# A nanobody against a DUF2442 protein, loop by loop

The starting design is a 126-residue nanobody that sits across a strand of its target, a DUF2442 domain-containing protein from Cyclobacterium, using all three binding loops (CDRs).

Target: MSTLTDKKINRAKKVWFTEERLYVLLEDGREIGTPIEWFPKLRHASKEHLNNWRLIGGGIGIHWEGLDEDLSVNGLLK

Starting design: QVQLVESGGGLVQAGGSLRLSCAVSGRTDSVLAVGWFRQAPGKEREFVAGIRRFLGTTYVADSAKGRFTISRDNAKNSVYLQMDSLKPEDTALYYCAAAFPFNVDTVGLPSAYDYWGQGTQVTVSS

Folding the sequences together gives this model.
Amino acid sequence: MSTLTDKKINRAKKVWFTEERLYVLLEDGREIGTPIEWFPKLRHASKEHLNNWRLIGGGIGIHWEGLDEDLSVNGLLK
Amino acid sequence: QVQLVESGGGLVQAGGSLRLSCAVSGRTDSVLAVGWFRQAPGKEREFVAGIRRFLGTTYVADSAKGRFTISRDNAKNSVYLQMDSLKPEDTALYYCAAAFPFNVDTVGLPSAYDYWGQGTQVTVSS
Repeated sequence: MSTLTDKKINRAKKVWFTEERLYVLLEDGREIGTPIEWFPKLRHASKEHLNNWRLIGGGIGIHWEGLDEDLSVNGLLK
Repeated sequence: QVQLVESGGGLVQAGGSLRLSCAVSGRTDSVLAVGWFRQAPGKEREFVAGIRRFLGTTYVADSAKGRFTISRDNAKNSVYLQMDSLKPEDTALYYCAAAFPFNVDTVGLPSAYDYWGQGTQVTVSS
């Protein structure tokens, strides 16, 4: 194993939705699926608002402009 | 877990200034916002100011607008509350608190914050 002892910060690359789940693709290739009903503003948002997201903190968080809501990747991984 | 430690409280005369600091440590990559709250004896905890960690947007309670300024230093994982033109009614125990997720509609609600500091006392004499 290399001498890399840094804890990797989990960073998102992209986000997408199904009827019941929020999905996040991480930079290391893993995909996380989380029930959308955990996030009432997301659950009740239009597809247009859901798709209007951007990464913040280099992917540490995700910001939805039309909903003014932020989620952290590590907060999803609890 | 996330730990928050407040500092900078003290005794000051009315009209004076103090700068509070909130040092955030632990799993800070989960934290999206920090808020300052205060609680005077016999009163409920009230929102003073909050800041989004990455966007930098600030929120200040009406009672503090024009007098208090919140800022951040992400490199130091610290949040600051500059308090100017202090009044005796600002006397309280001041807490910082960290939130994830962040929602603008709940920024002023203590229940939206997951981790809390122990508080630093601010006393403003007349």

Numbering is sequential along each chain, with no antibody scheme. Binder CDR1 meets target D70 to S72 and N74. CDR2 covers the target's I56 patch, H63 and the acidic pair D68 and D70, while CDR3 stretches from target G75 to K41.

Every structure and binding change here is computed, not measured. Each variant is made from the working design, the best so far, and its replacements carry forward only if it improves on that design.

## The central strand and its flanks

Q: Is the variant with L to I at position 32, R to K at 52 and Y to L at 59 a worse binder?

A: Yes, it is predicted to be worse. Binder L32 rests on the strand, Y59 grazes target D68, and R52 hydrogen-bonds to H63 while forming salt bridges with D68 and D70. The variant has no reliable pose, but lysine may be unable to span arginine's partners.

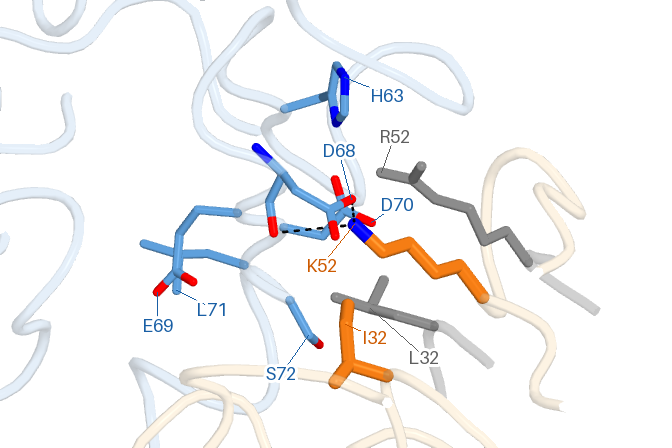
R to K at 52 and L to I at 32, old side chains gray and new orange, with target H63 and D68 to S72 in blue. In every panel, a dashed line is a polar contact in that particular model; the text goes by what most predictions agree on, which may be fewer bonds.

Q: What happens to affinity with S to N at position 30 and R to W at 53?

A: Predicted affinity falls. Binder S30 has a backbone hydrogen bond with target S72, while R53 has no lasting partner. The new placement is uncertain, leaving the cause open.

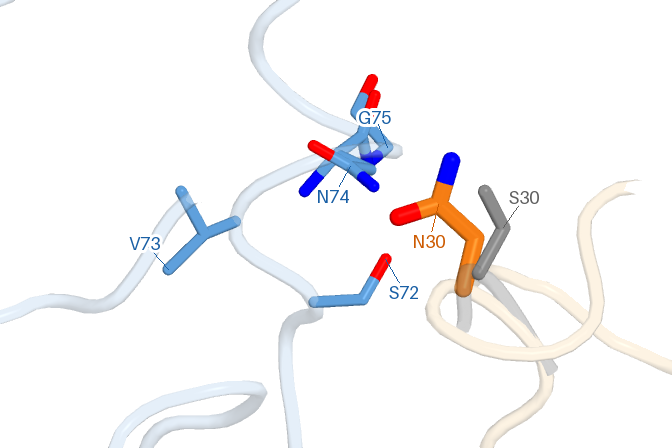
S to N at 30, overlaid on the earlier pose near target S72 to G75.

Q: Do S to F at position 30, L to E at 32 and L to M at 55 strengthen the hold?

A: No, modelled binding gets much weaker. Binder L55 originally leans on target H63, and L32 on D70 to S72. No clear pose emerges, though glutamate beside D70 could bring charge repulsion.

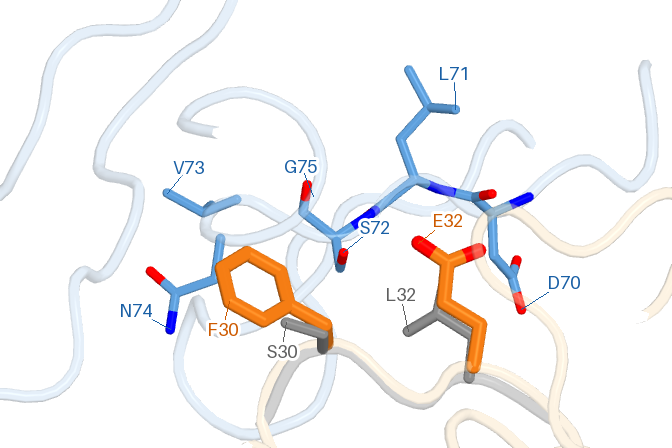
L to E at 32 and S to F at 30, overlaid on the earlier pose near target D70 to G75.

Q: How does the binder fare with S to G at position 30, R to N at 52 and F to Y at 100?

A: It probably underperforms the working design by far. Binder F100 starts against target G75, and the new contacts are unresolved. Short, neutral asparagine presumably forfeits the salt bridges of R52.

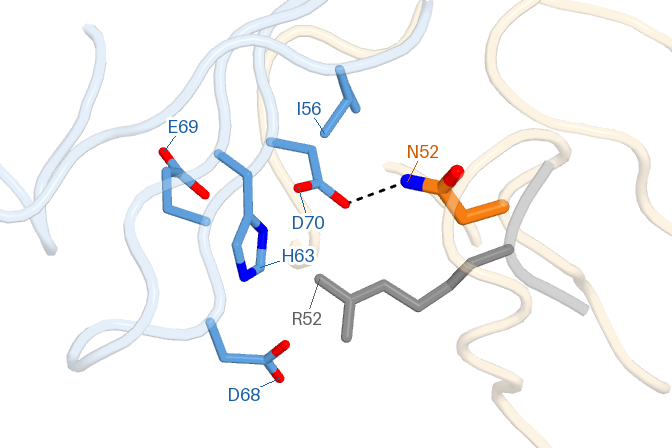
R to N at 52, with target H63, D68 and D70.

Q: Are D to H at position 29, L to I at 32 and F to N at 102 bad news?

A: Yes, predicted binding suffers badly. Binder D29 hydrogen-bonds to target N74, while F102 pairs backbones with D70 and lies against it. Losing that ring may matter, but no dependable pose confirms it.

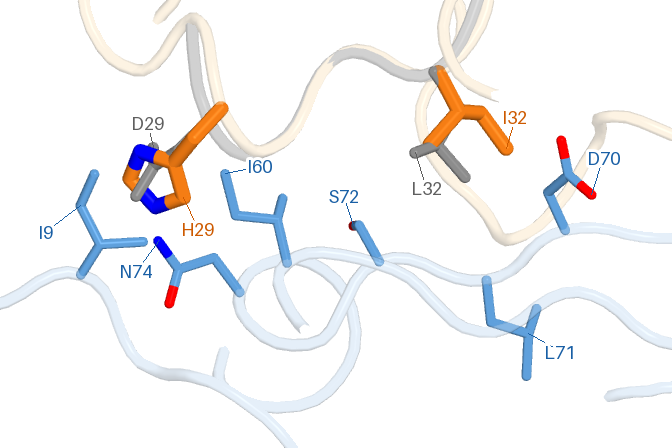
D to H at 29 and L to I at 32, overlaid on the earlier pose near target I9, L71 and N74.

## Around target K41 and the I56 patch

Q: What is the impact of L to T at position 55, F to S at 102 and N to K at 103?

A: Negative, most likely. Binder N103 touches target K41 and hydrogen-bonds to E69. The new geometry is unclear, but lysine could repel K41, and the smaller residues may cover H63 and D70 poorly.

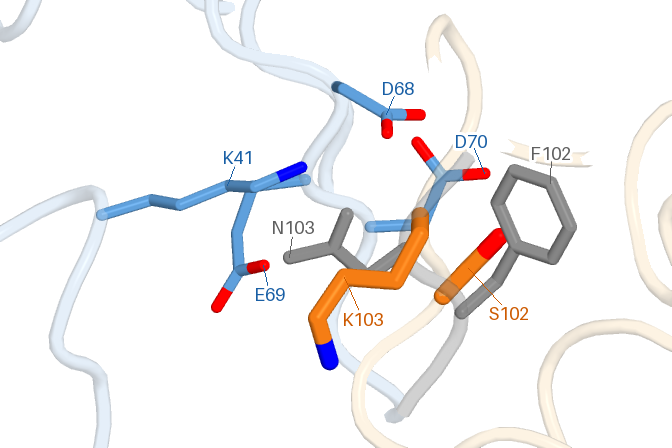
F to S at 102 and N to K at 103, with target K41 and D68 to D70.

Q: Is binding worse with S to N at position 30, F to Y at 54 and F to V at 100?

A: Yes, it is predicted to be worse. Binder F54 lies on target I56, G57 and I60, and F100 on G75. Without a trustworthy pose, the contacts single out no replacement.

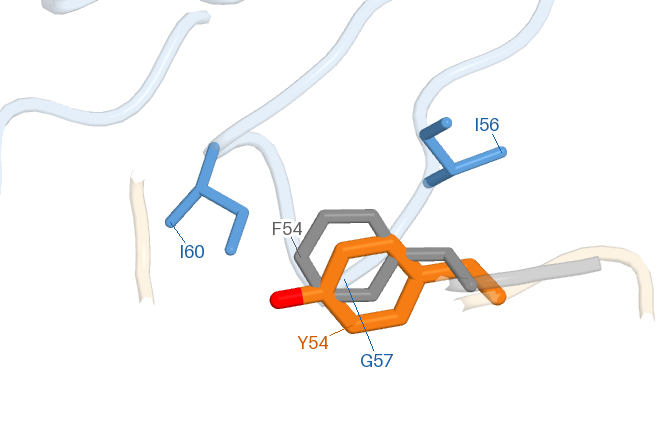
F to Y at 54, with target I56, G57 and I60.

Q: What happens to affinity with N to R at position 103 and V to I at 104?

A: Computed affinity falls. Binder V104 originally touches target D68. The variant cannot be placed reliably, but a positive charge near target K41 is again a suspect.

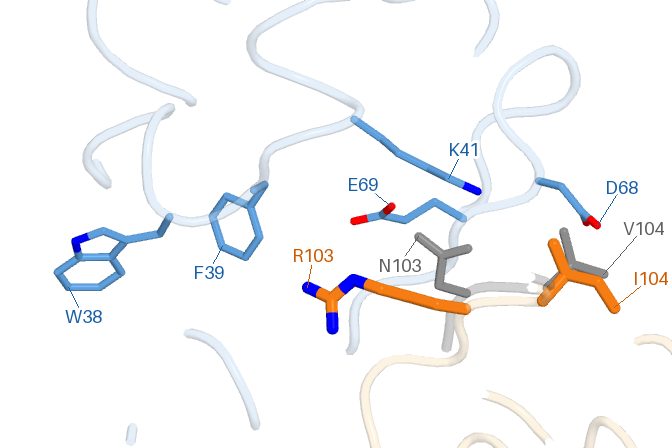
N to R at 103 and V to I at 104, with target K41, D68 and E69.

Q: Do R to I at position 52, F to H at 54 and L to I at 55 tighten the grip?

A: No, predicted binding gets far weaker, with no settled pose. Isoleucine cannot form the salt bridges of binder R52, and histidine may be too polar for target I56 and I60.

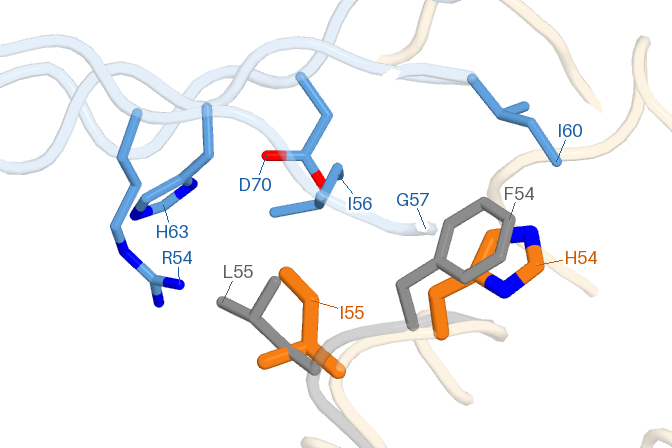
L to I at 55 and F to H at 54, overlaid on the earlier pose near target I56, I60 and H63.

## From target N74 across to F39

Q: How does the binder fare with D to Y at position 29, R to N at 52 and F to H at 102?

A: It probably falls far short of the working design. The original residues engage target N74, H63, D68 and D70. Their successors' contacts are unknown, but removing binder R52 once more accompanies a loss.

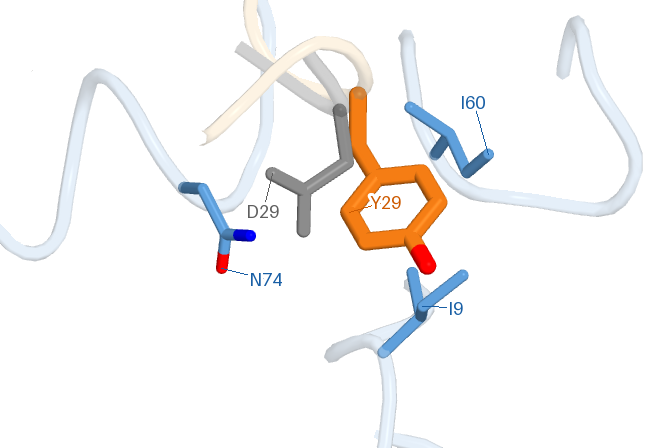
D to Y at 29, overlaid on the earlier pose near target I9, I60 and N74.

Q: Are D to Q at position 29, L to I at 32 and F to T at 100 bad news?

A: No, good news: predicted binding rises sharply, and this becomes the working design. Binder Q29 trades a hydrogen bond to target N74 for packing against I9 and N74. I32 keeps leucine's partners. T100 leaves target G75 and pairs backbones with S72, which may anchor CDR3 along the strand, though no replacement is tested alone.

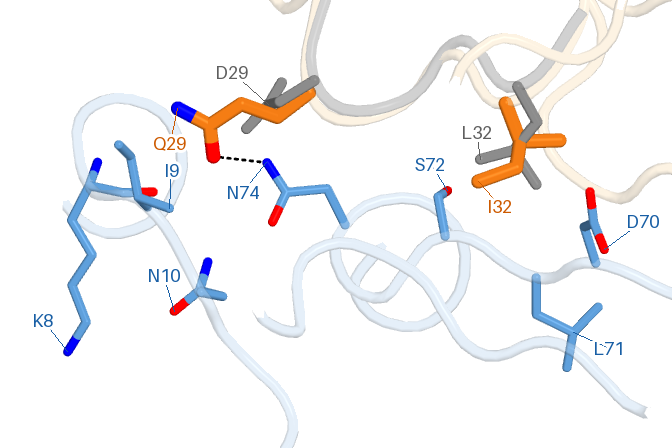
D to Q at 29 and L to I at 32, with target I9, D70 to S72 and N74.

Q: What is the impact of F to D at position 102 and D to K at 105?

A: Strongly negative, most likely. Binder F102 rests on target D70, and D105 forms a salt bridge with K41. The resulting pose is uncertain, but both replacements would plausibly bring like charges together.

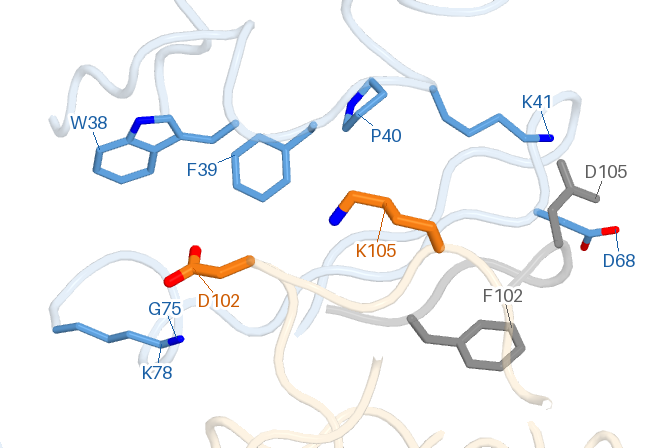
F to D at 102 and D to K at 105, overlaid on the earlier pose near target F39, K41 and D68.

Q: Is binding worse with Q to V at position 29 and F to W at 54?

A: Yes, it is predicted to be far worse, with no convincing placement. Valine removes a polar group near target N74, and tryptophan may be too large for the I56 patch.

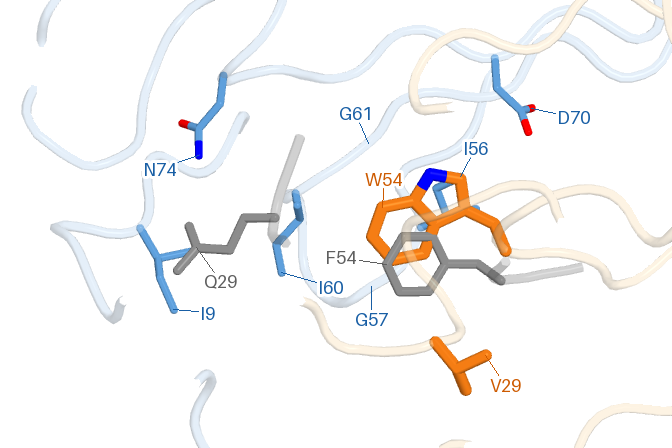
F to W at 54 and Q to V at 29, with target I9, I56, I60 and N74.

Q: What happens to affinity with Q to S at position 29 and T to Y at 100?

A: Predicted affinity rises, and both carry forward. Binder S29 still touches target I9 and N74, adding a hydrogen bond to N74 and backbone hydrogen bonds with D6 and S72. Y100 keeps the backbone pairing with S72 and lays its ring against target F39, G75, L76 and K78.

Elsewhere, binder P101 now meets target F39, and binder D114 gains a salt bridge with K78. Tyrosine at 100 also appears in an earlier losing variant, so its company seems to matter.

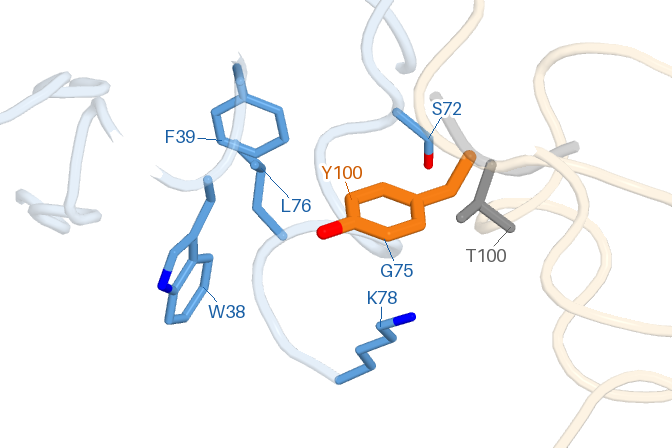
T to Y at 100, with target F39, S72, G75, L76 and K78.

Q: Do F to Y at position 54 and P to V at 101 strengthen the hold?

A: Yes, modelled binding strengthens, and both join the working design. Binder Y54 covers the same patch as phenylalanine, while V101 keeps target F39 and adds E69. That extra packing may outweigh the contacts lost between binder S30 and target N74, and between binder N103 and the D68 backbone.

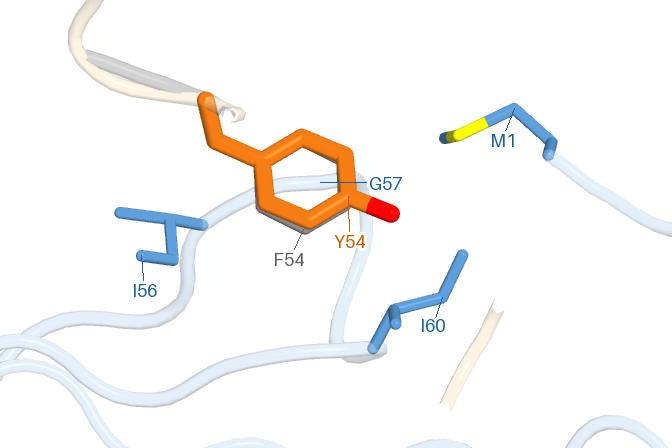
F to Y at 54, with target M1, I56, G57 and I60.

## The target's C-terminal helix and adjoining strand

Q: How does the binder fare with R to K at position 27 and D to Q at 105?

A: It probably matches the working design, so neither is kept. Binder K27 retains arginine's hydrogen bond to the target N74 backbone and also reaches that of L77. Q105 holds target K41 by a hydrogen bond instead of a salt bridge. Binder S30 gains a bond to N74 while S29 loses D6, so the changes may cancel.

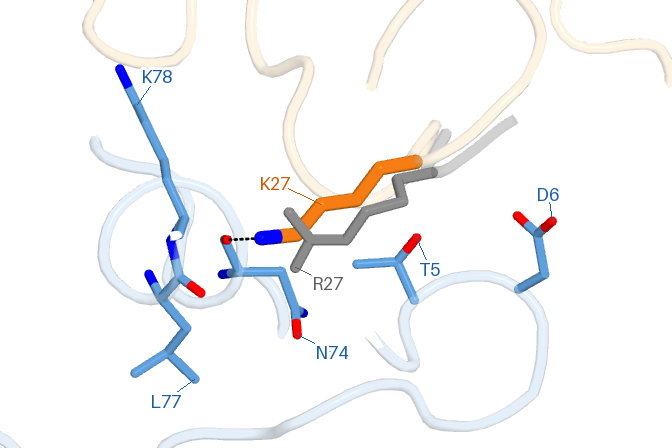
R to K at 27, with target D6, N74 and L77.

Q: Are S to L at position 29 and Y to F at 100 bad news?

A: Yes, predicted binding suffers greatly, and the pose becomes unreliable. Both remove a hydroxyl. Leucine cannot make serine's side-chain hydrogen bonds to target D6 and N74, a plausible cause, though F100 may contribute.

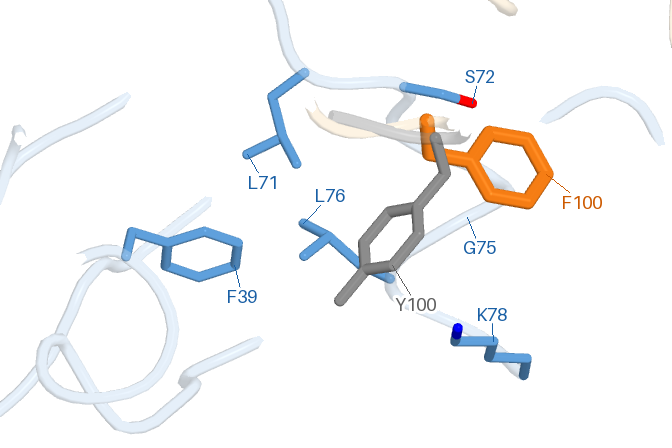
Y to F at 100, overlaid on the earlier pose near target F39, L71, G75 and K78.

Q: What is the impact of I to V at position 32 and Y to F at 115?

A: Strongly negative, most likely. Binder V32 keeps target D70 and S72 but misses L71, and F115 loses a glancing contact with K78. Binder Y100 also leaves L71, and S29 stops packing against N74, although N103 gains a hydrogen bond to K41. Uncovering hydrophobic L71 may explain why such modest replacements cost so much.

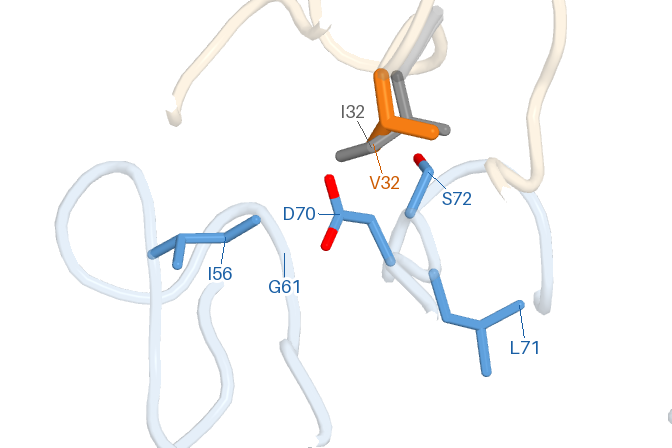
I to V at 32, with target I56 and D70 to S72.

## What this target wants

The best design is predicted to bind far better than the start. It carries D to S at position 29, L to I at 32, F to Y at 54, F to Y at 100 and P to V at 101.

Final design: QVQLVESGGGLVQAGGSLRLSCAVSGRTSSVIAVGWFRQAPGKEREFVAGIRRYLGTTYVADSAKGRFTISRDNAKNSVYLQMDSLKPEDTALYYCAAAYVFNVDTVGLPSAYDYWGQGTQVTVSS

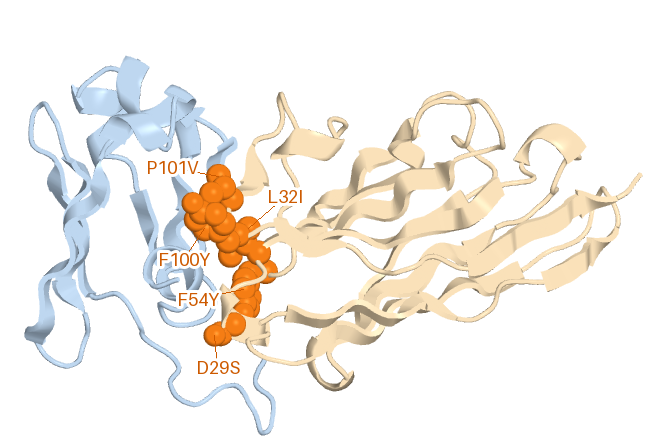
The final complex, target pale blue and binder pale orange, with side chains that differ from the start as orange spheres.

The predictions favor a binder that pairs backbones with the target strand, through position 100 to S72 and position 102 to D70. Around that pairing they favor tyrosine at 100, valine at 101, phenylalanine at 102, and a hydrophobic residue at 32 long enough to reach target L71.

On the flanks, they favor small, polar serine at 29 for target D6 and N74, arginine at 52 for H63, D68 and D70, and tyrosine or phenylalanine at 54 for the I56 patch. Target K41 appears to accept aspartate or glutamine at binder position 105.

They disfavor replacing binder R52, acids at 32 or 102, positive charges at 103 or 105, and hydrophobic or aromatic residues at 29. Every variant combines replacements, so each of these preferences remains an inference.